# Designing an antibody Fv against a DUF3795 protein

A loop aspartate, held between a lysine and an arginine of the starting antibody, marks this site on a DUF3795 domain-containing protein from Bacillota. All structures and outcomes here are computed predictions, plausible but untested by experiment.

Target: MSSKGFGYCGLACDYCQDNPNCVGCKKGGCPEKEACKNYQCCTSKNYKYCFECPDFPCEDSILHKLRIRTFCQYIQRYGEEDLKKHLEENCKKGIVYHYQNKHIGDYDQFDTENEIIEFIKNGRK

Starting design: VH: QVQLVQSGAEVKKPGASVKVSCKAFGYTDDDYKMHWVRQAPGQGLEWVGWILVAIGRTRYAQKFQGRVTMTRDTSISTAYMELSRLRSDDTAVYYCARADDRLYNAFSSWGQGTMVTVSS VL: DIQMTQSPSSVSASVGDRVTIACQASQYIDGYLNWYQQRPGKAPQLLIYKASNLQSGVPSRFSGSGSGTDFTLTINSLQPEDFATYYCQQTYTSYRTFGGGTKLEIK

Structure prediction before any mutation:
Amino acid sequence: MSSKGFGYCGLACDYCQDNPNCVGCKKGGCPEKEACKNYQCCTSKNYKYCFECPDFPCEDSILHKLRIRTFCQYIQRYGEEDLKKHLEENCKKGIVYHYQNKHIGDYDQFDTENEIIEFIKNGRK
Amino acid sequence: QVQLVQSGAEVKKPGASVKVSCKAFGYTDDDYKMHWVRQAPGQGLEWVGWILVAIGRTRYAQKFQGRVTMTRDTSISTAYMELSRLRSDDTAVYYCARADDRLYNAFSSWGQGTMVTVSS
Amino acid sequence: DIQMTQSPSSVSASVGDRVTIACQASQYIDGYLNWYQQRPGKAPQLLIYKASNLQSGVPSRFSGSGSGTDFTLTINSLQPEDFATYYCQQTYTSYRTFGGGTKLEIK
């Protein structure tokens, strides 16, 4: 079973519905990689994630979305393995990353980074 | 530039309901939250709740839980707030406001306000 | 809920003056505080977001500072159009709360 991992921006690619042909940022990227500011920036500067940039979060990118920049910050604070584990546990509880045919899900119901971080850890709506 | 245009003033009797509309012009993406804020005459601002327009998920201030219902019609880019069992202290201007993720969910666009008067 | 206390409740000042408005949160809110201006008969307008960031189109005579619980809005070189009521708002929780407002009257 091949995991796509997380995007440089913090997108949880294994749960994303937007690009089913994507292999993951660190495995060659998605078909849209040439237009993706986060992919182009991180690969050119050899960053593992956008949070390594002193200008993080760059708002002219997907990082303007609260969920995305929060997931990136979560990886910075707690590591990608911790995020992967909690997302898997939350998925088993019926928590949805993207609703069918939408770019939002249960992680988007909050207004603050701290609420999303707490929700990642505990999975309570 | 997003512009929000609200429905006109309402005069209601106690016990009735009111439904205020808020139509968005400009950017047509529906994955944002529309907030509602009210202001009684001579008073400050009071948050009522929000609706996540794309899917209709809501969150209400506890004070309004059970009396307020927020809905939307994405085909006409319009959000609605309905307040039931009206009483005189519900008399206020009701604003819609769009939260902007780029501004850390600050309210970057506001409707012009809808005066709701509740009197016997 | 997080209570937001503004002071003063009103202030009178002259054109050209420097005015400072304070906002205090009842608990830690990091920098998640916004400032709005409301002119008589109009909807509020965003001035400052996340404590110190100036919204596009807002004159540079407006500035915000603070973190934690204590925040300040400063207006340098007050102009006649700055006659308005100013509100702070916390966004640290999803249950938004506003300060009580500060009415600025121009002499």

Numbering is sequential along each chain. Binder residues carry VH or VL, and unprefixed residues are the target's. The aspartate is D111, which starts out forming salt bridges with VH K33 and VL R96.

Round 1. VL Y92F is predicted to destabilize the complex. The tyrosine hydrogen bonds to N114 and, through its backbone, to T112. Removing its hydroxyl may cost the N114 bond, but the variant has no reliable pose to confirm this.

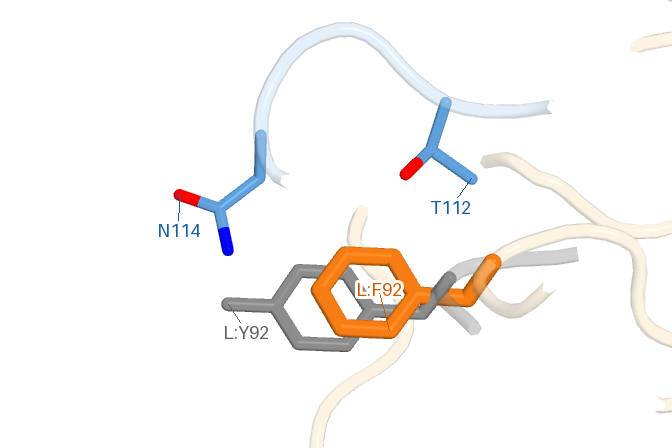
VL Y92F beside T112 and N114, with the old side chain gray, the new one orange and target residues blue. Dashes in these pictures mark polar contacts in a single prediction; the text counts only contacts that most of the models share.

Round 2. Together, VH D101Y and VL Y32K are expected to destabilize the complex. The aspartate only grazes H64, K65, L66 and R69, while VL Y32 hydrogen bonds to E113. Losing either an acid near basic residues or that bond could be responsible.

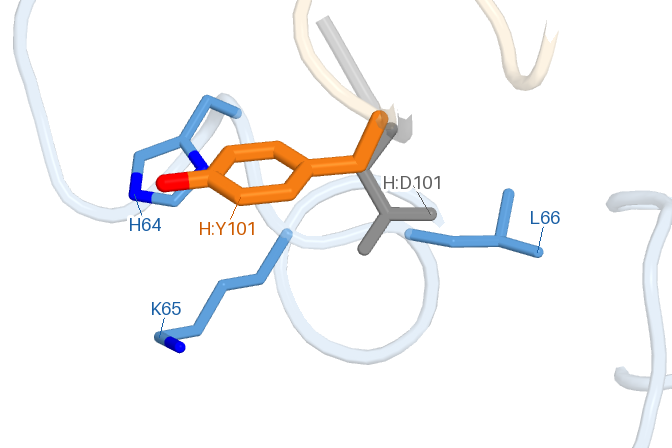
VH D101Y laid onto the earlier pose, near H64, K65 and L66.

Round 3. VH I55P, VH R57G, VH Y104D and VL Y32F destabilize the modelled complex. In the starting design, VH I55 rests against Y99, VH R57 bonds to Y99, D106 and Q109, VH Y104 lies against R69, and VL Y32 bonds to E113. With so many contacts at stake, no single edit can be blamed.

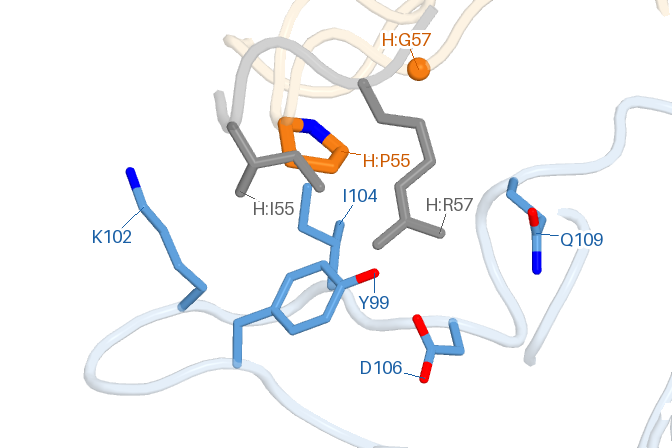
VH R57G and VH I55P with Y99, K102, I104, D106 and Q109.

Round 4. VH R57T is predicted to stabilize the complex and gives the best design so far. Threonine gives up arginine's salt bridge to D106 and hydrogen bond to Y99, but still bonds to Q109 and now sits against it. VH W50 shifts its packing from Q109 to D111, and VH K33 loses contact with D108 and Q109. A short side chain may be cheaper to hold in place, though the contacts alone do not explain the gain.

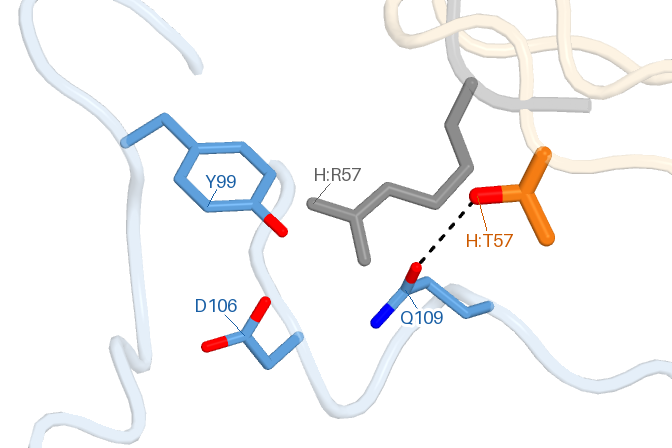
VH R57T with Y99, D106 and Q109.

Round 5. VH N105T with VL N53I is predicted to destabilize the complex severely. VH N105 only brushes D111 at this stage, and VL N53 has no lasting target contact, so the contacts offer little explanation for so large a loss.

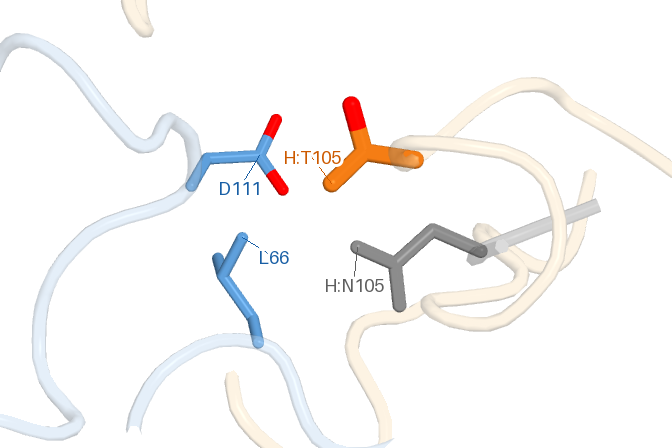
VH N105T with L66 and D111.

Round 6. On its own, VH L52R strongly destabilizes the modelled complex. The leucine makes a hydrophobic contact with I104, where a longer, charged arginine probably fits poorly.

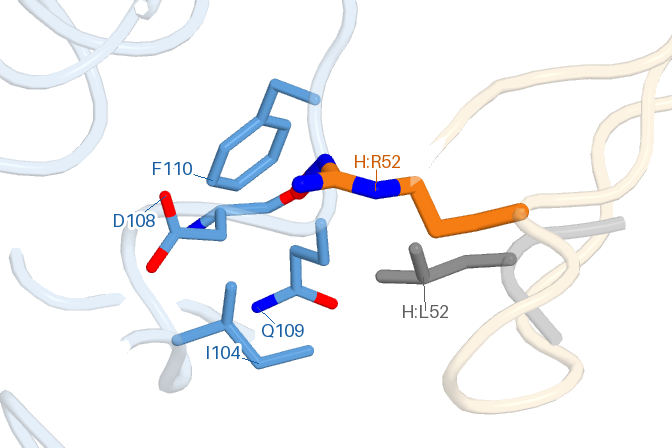
VH L52R with I104, D108, Q109 and F110.

Round 7. For VL T93N, the prediction is a large destabilization. The threonine makes only glancing contact with T112, which does not account for the result. Its branched side chain might help shape CDR-L3.

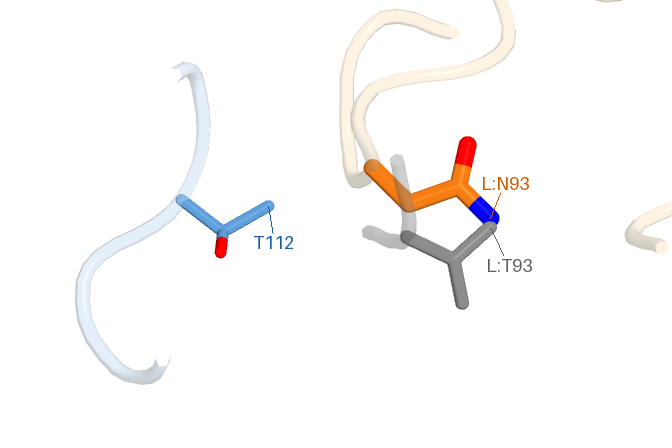
VL T93N beside T112.

Round 8. VH L52G and VH D101G are expected to destabilize the complex greatly. The first removes the side chain that meets I104, and the second removes an acid close to H64, K65 and L66. Glycines may also loosen both loops.

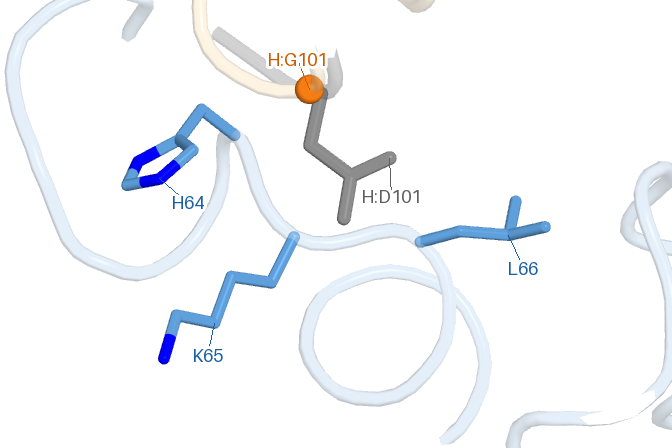
VH D101G laid onto the earlier pose, with H64, K65 and L66.

Round 9. VH D101E and VH Y104E are predicted to stabilize the complex, and both are carried forward. One methylene longer than the aspartate, VH E101 settles against K65 and hydrogen bonds to the L66 backbone. VH E104 replaces ring packing on R69 with a salt bridge. Elsewhere, VH K33 regains D108 and Q109, VH W50 returns to Q109, and VH T57 lets go of it. Acids with enough reach appear to suit this basic patch, though the two contributions cannot be separated.

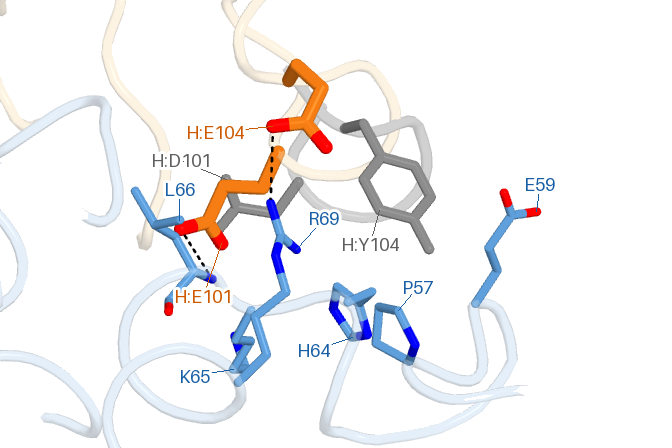
VH D101E and VH Y104E with H64, K65, L66, R69 and nearby target residues.

Round 10. Combining VH R59S and VH E104R destabilizes the computed complex. Serine loses the hydrogen bond that VH R59 makes to Q109. VH R104 lies against the target's E59, but puts a positive charge beside R69 where there was a salt bridge. Both the repulsion and the lost bond may contribute.

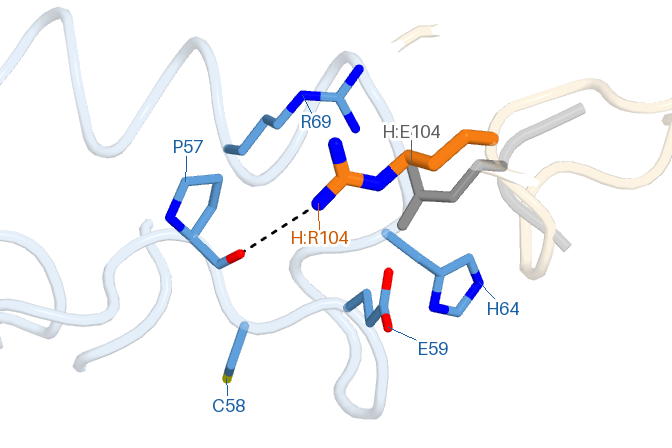
VH E104R with P57, E59, H64 and R69, the old binder laid onto the new pose.

Round 11. VH A54T, VH I55W, VL T91Y and VL S94H are predicted to destabilize the complex sharply. VH A54 and VH I55 both cover I104, VL T91 skims D111 and T112, and VL S94 hydrogen bonds to Q109 and E115. Every replacement is larger, so crowding is plausible, but there is no dependable pose to show it.

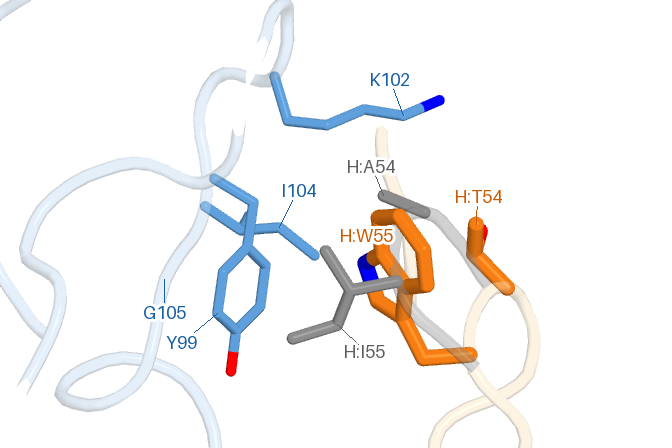
VH I55W and VH A54T with Y99, K102, I104 and G105.

Round 12. With VH K33N and VL S94K, the modelled complex is heavily destabilized. Asparagine cannot reproduce the VH K33 salt bridge to D111 and may not reach the D108 and F110 backbones. Lysine at VL 94 may be too long for the spot where serine bonds to Q109 and E115.

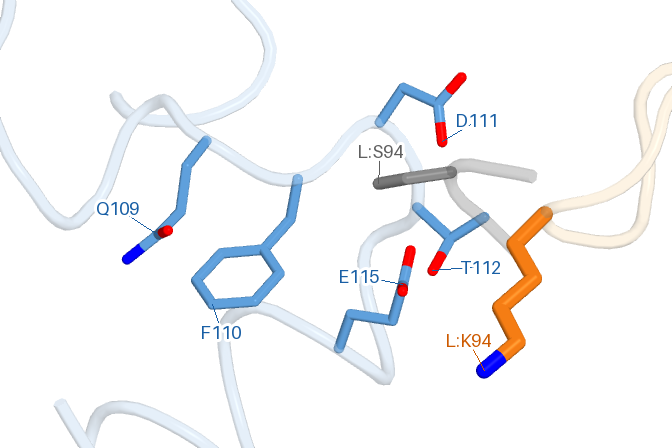
VL S94K with Q109, F110, D111, T112 and E115.

Round 13. VL Y32E is expected to destabilize the complex substantially. In the best design so far, this ring leans on T112. Glutamate removes the ring and probably brings a repelling negative charge close to E113.

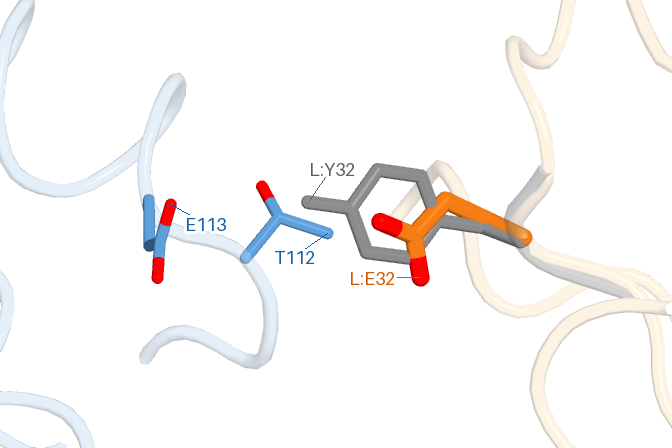
VL Y32E laid onto the earlier pose, beside T112 and E113.

Round 14. VH K33F, VH I55L and VH E104Y together stabilize the predicted complex and are all kept. Phenylalanine trades the lysine's salt bridge and backbone bonds for packing against F110 and D111, while VH W50 gains a hydrogen bond to D111. VH L55 retains Y99 and I104 and adds Q109, and VH Y104 again lies against R69. VH T57 recovers its Q109 bond, whereas VH L52 leaves I104 and VH D30 loses a salt bridge to K102. Better packing may outweigh the lost charge pairs, but no edit is tested alone.

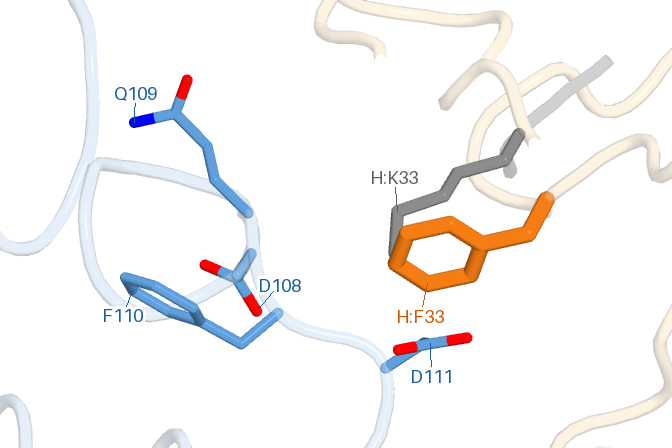
VH K33F with D108, Q109, F110 and D111.

Round 15. VH A99G, VH S108D, VL Y92F and VL Y95P are predicted to stabilize the complex, making this the best design so far. Only VL F92 has steady target contacts, staying against N114 and adding a backbone hydrogen bond to T112. Nearby, VH H35 gains a bond to D111 as VL S94 loses one, and VH F33 and VH W50 pick up Q109. The other edits may act through loop shape. VL Y92F is unfavorable alone in round 1, so it either depends on its surroundings or is offset by its companions.

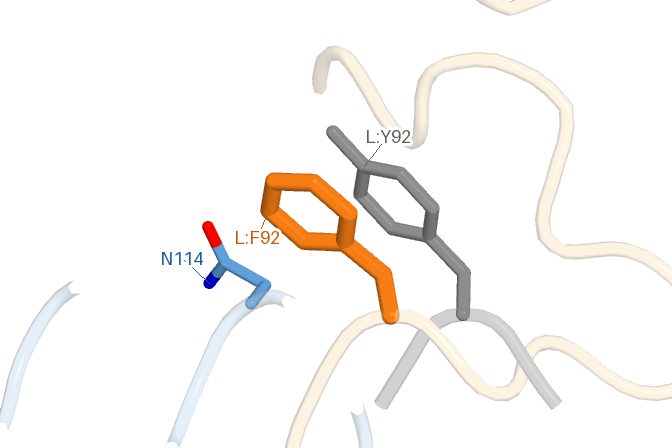
VL Y92F beside N114.

Round 16. VH W50R destabilizes the modelled complex. Tryptophan rests on Q109 and hydrogen bonds to D111, whereas arginine bonds to the Q109 backbone and forms a salt bridge with D111. Meanwhile VH L55 loses Q109, VH R59 loses F110, and VL S94 loses its backbone bond to E115. The new charge pair apparently does not repay the poorer fit around it.

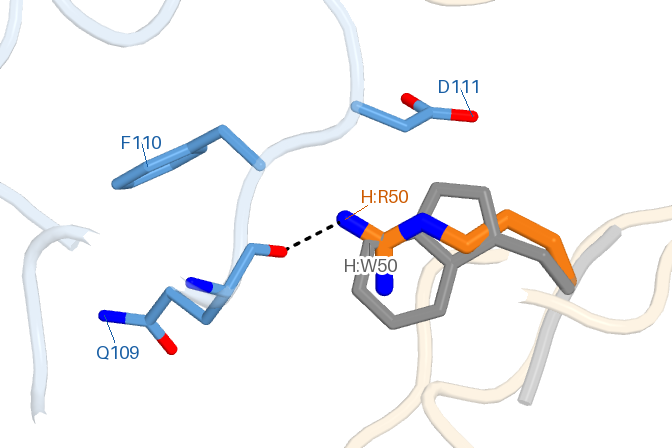
VH W50R with Q109, F110 and D111.

Round 17. VH T57L and VL Y32G leave predicted stability about unchanged and are not kept. Leucine still touches Q109 but drops the hydrogen bond. Glycine gives up the tyrosine's contacts with E113, which pairs with VL K50 instead. That salt bridge, along with new packing of VH Y104 on L66, may balance the losses.

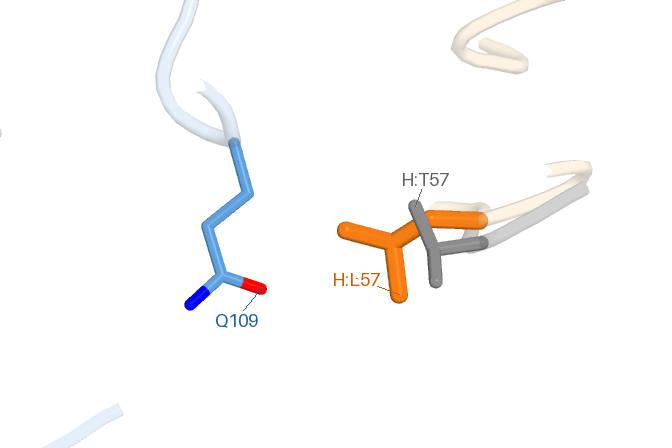
VH T57L beside Q109.

The best design overall comes from round 15. It carries VH K33F, I55L, R57T, A99G, D101E and S108D, together with VL Y92F and Y95P. Its complex is predicted to be far more stable than the starting one, with moderate confidence in the interface.

Final design: VH: QVQLVQSGAEVKKPGASVKVSCKAFGYTDDDYFMHWVRQAPGQGLEWVGWILVALGTTRYAQKFQGRVTMTRDTSISTAYMELSRLRSDDTAVYYCARGDERLYNAFDSWGQGTMVTVSS VL: DIQMTQSPSSVSASVGDRVTIACQASQYIDGYLNWYQQRPGKAPQLLIYKASNLQSGVPSRFSGSGSGTDFTLTINSLQPEDFATYYCQQTFTSPRTFGGGTKLEIK

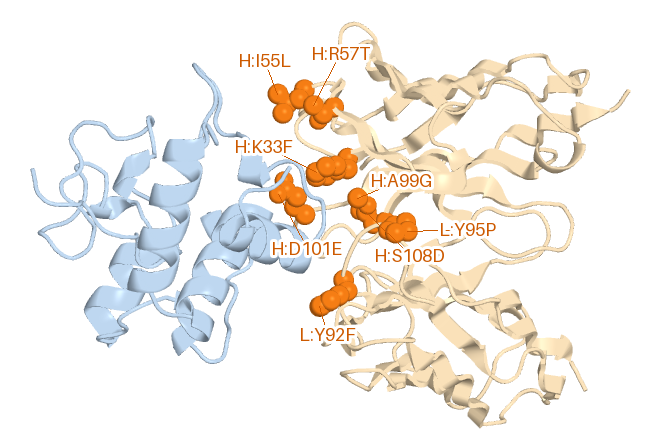
The final complex, with the target pale blue, the binder pale orange and side chains that differ from the start as orange spheres.

The predictions favor a binder that wraps the Q109 to T112 loop in aromatic side chains at VH 33 and VH 50, while giving D111 polar partners in VH H35, VH W50 and VL R96. Beside Y99, I104 and Q109, they favor aliphatic residues at VH 52 and VH 55, and threonine over arginine at VH 57. The basic patch at K65 and R69 suits acids at VH 31 and VH 101, with tyrosine or glutamate at VH 104. Along E113 to E115, the favored arrangement keeps a ring at VL 92, threonine at VL 93, a small serine at VL 94 and arginine at VH 59.

The clearest things to avoid, by these predictions, are arginine at VH 50 or VH 52, glutamate at VL 32 and asparagine at VL 93. Positive charge at VH 104 and bulk at VL 94 also look unfavorable, though that evidence comes only from combined edits.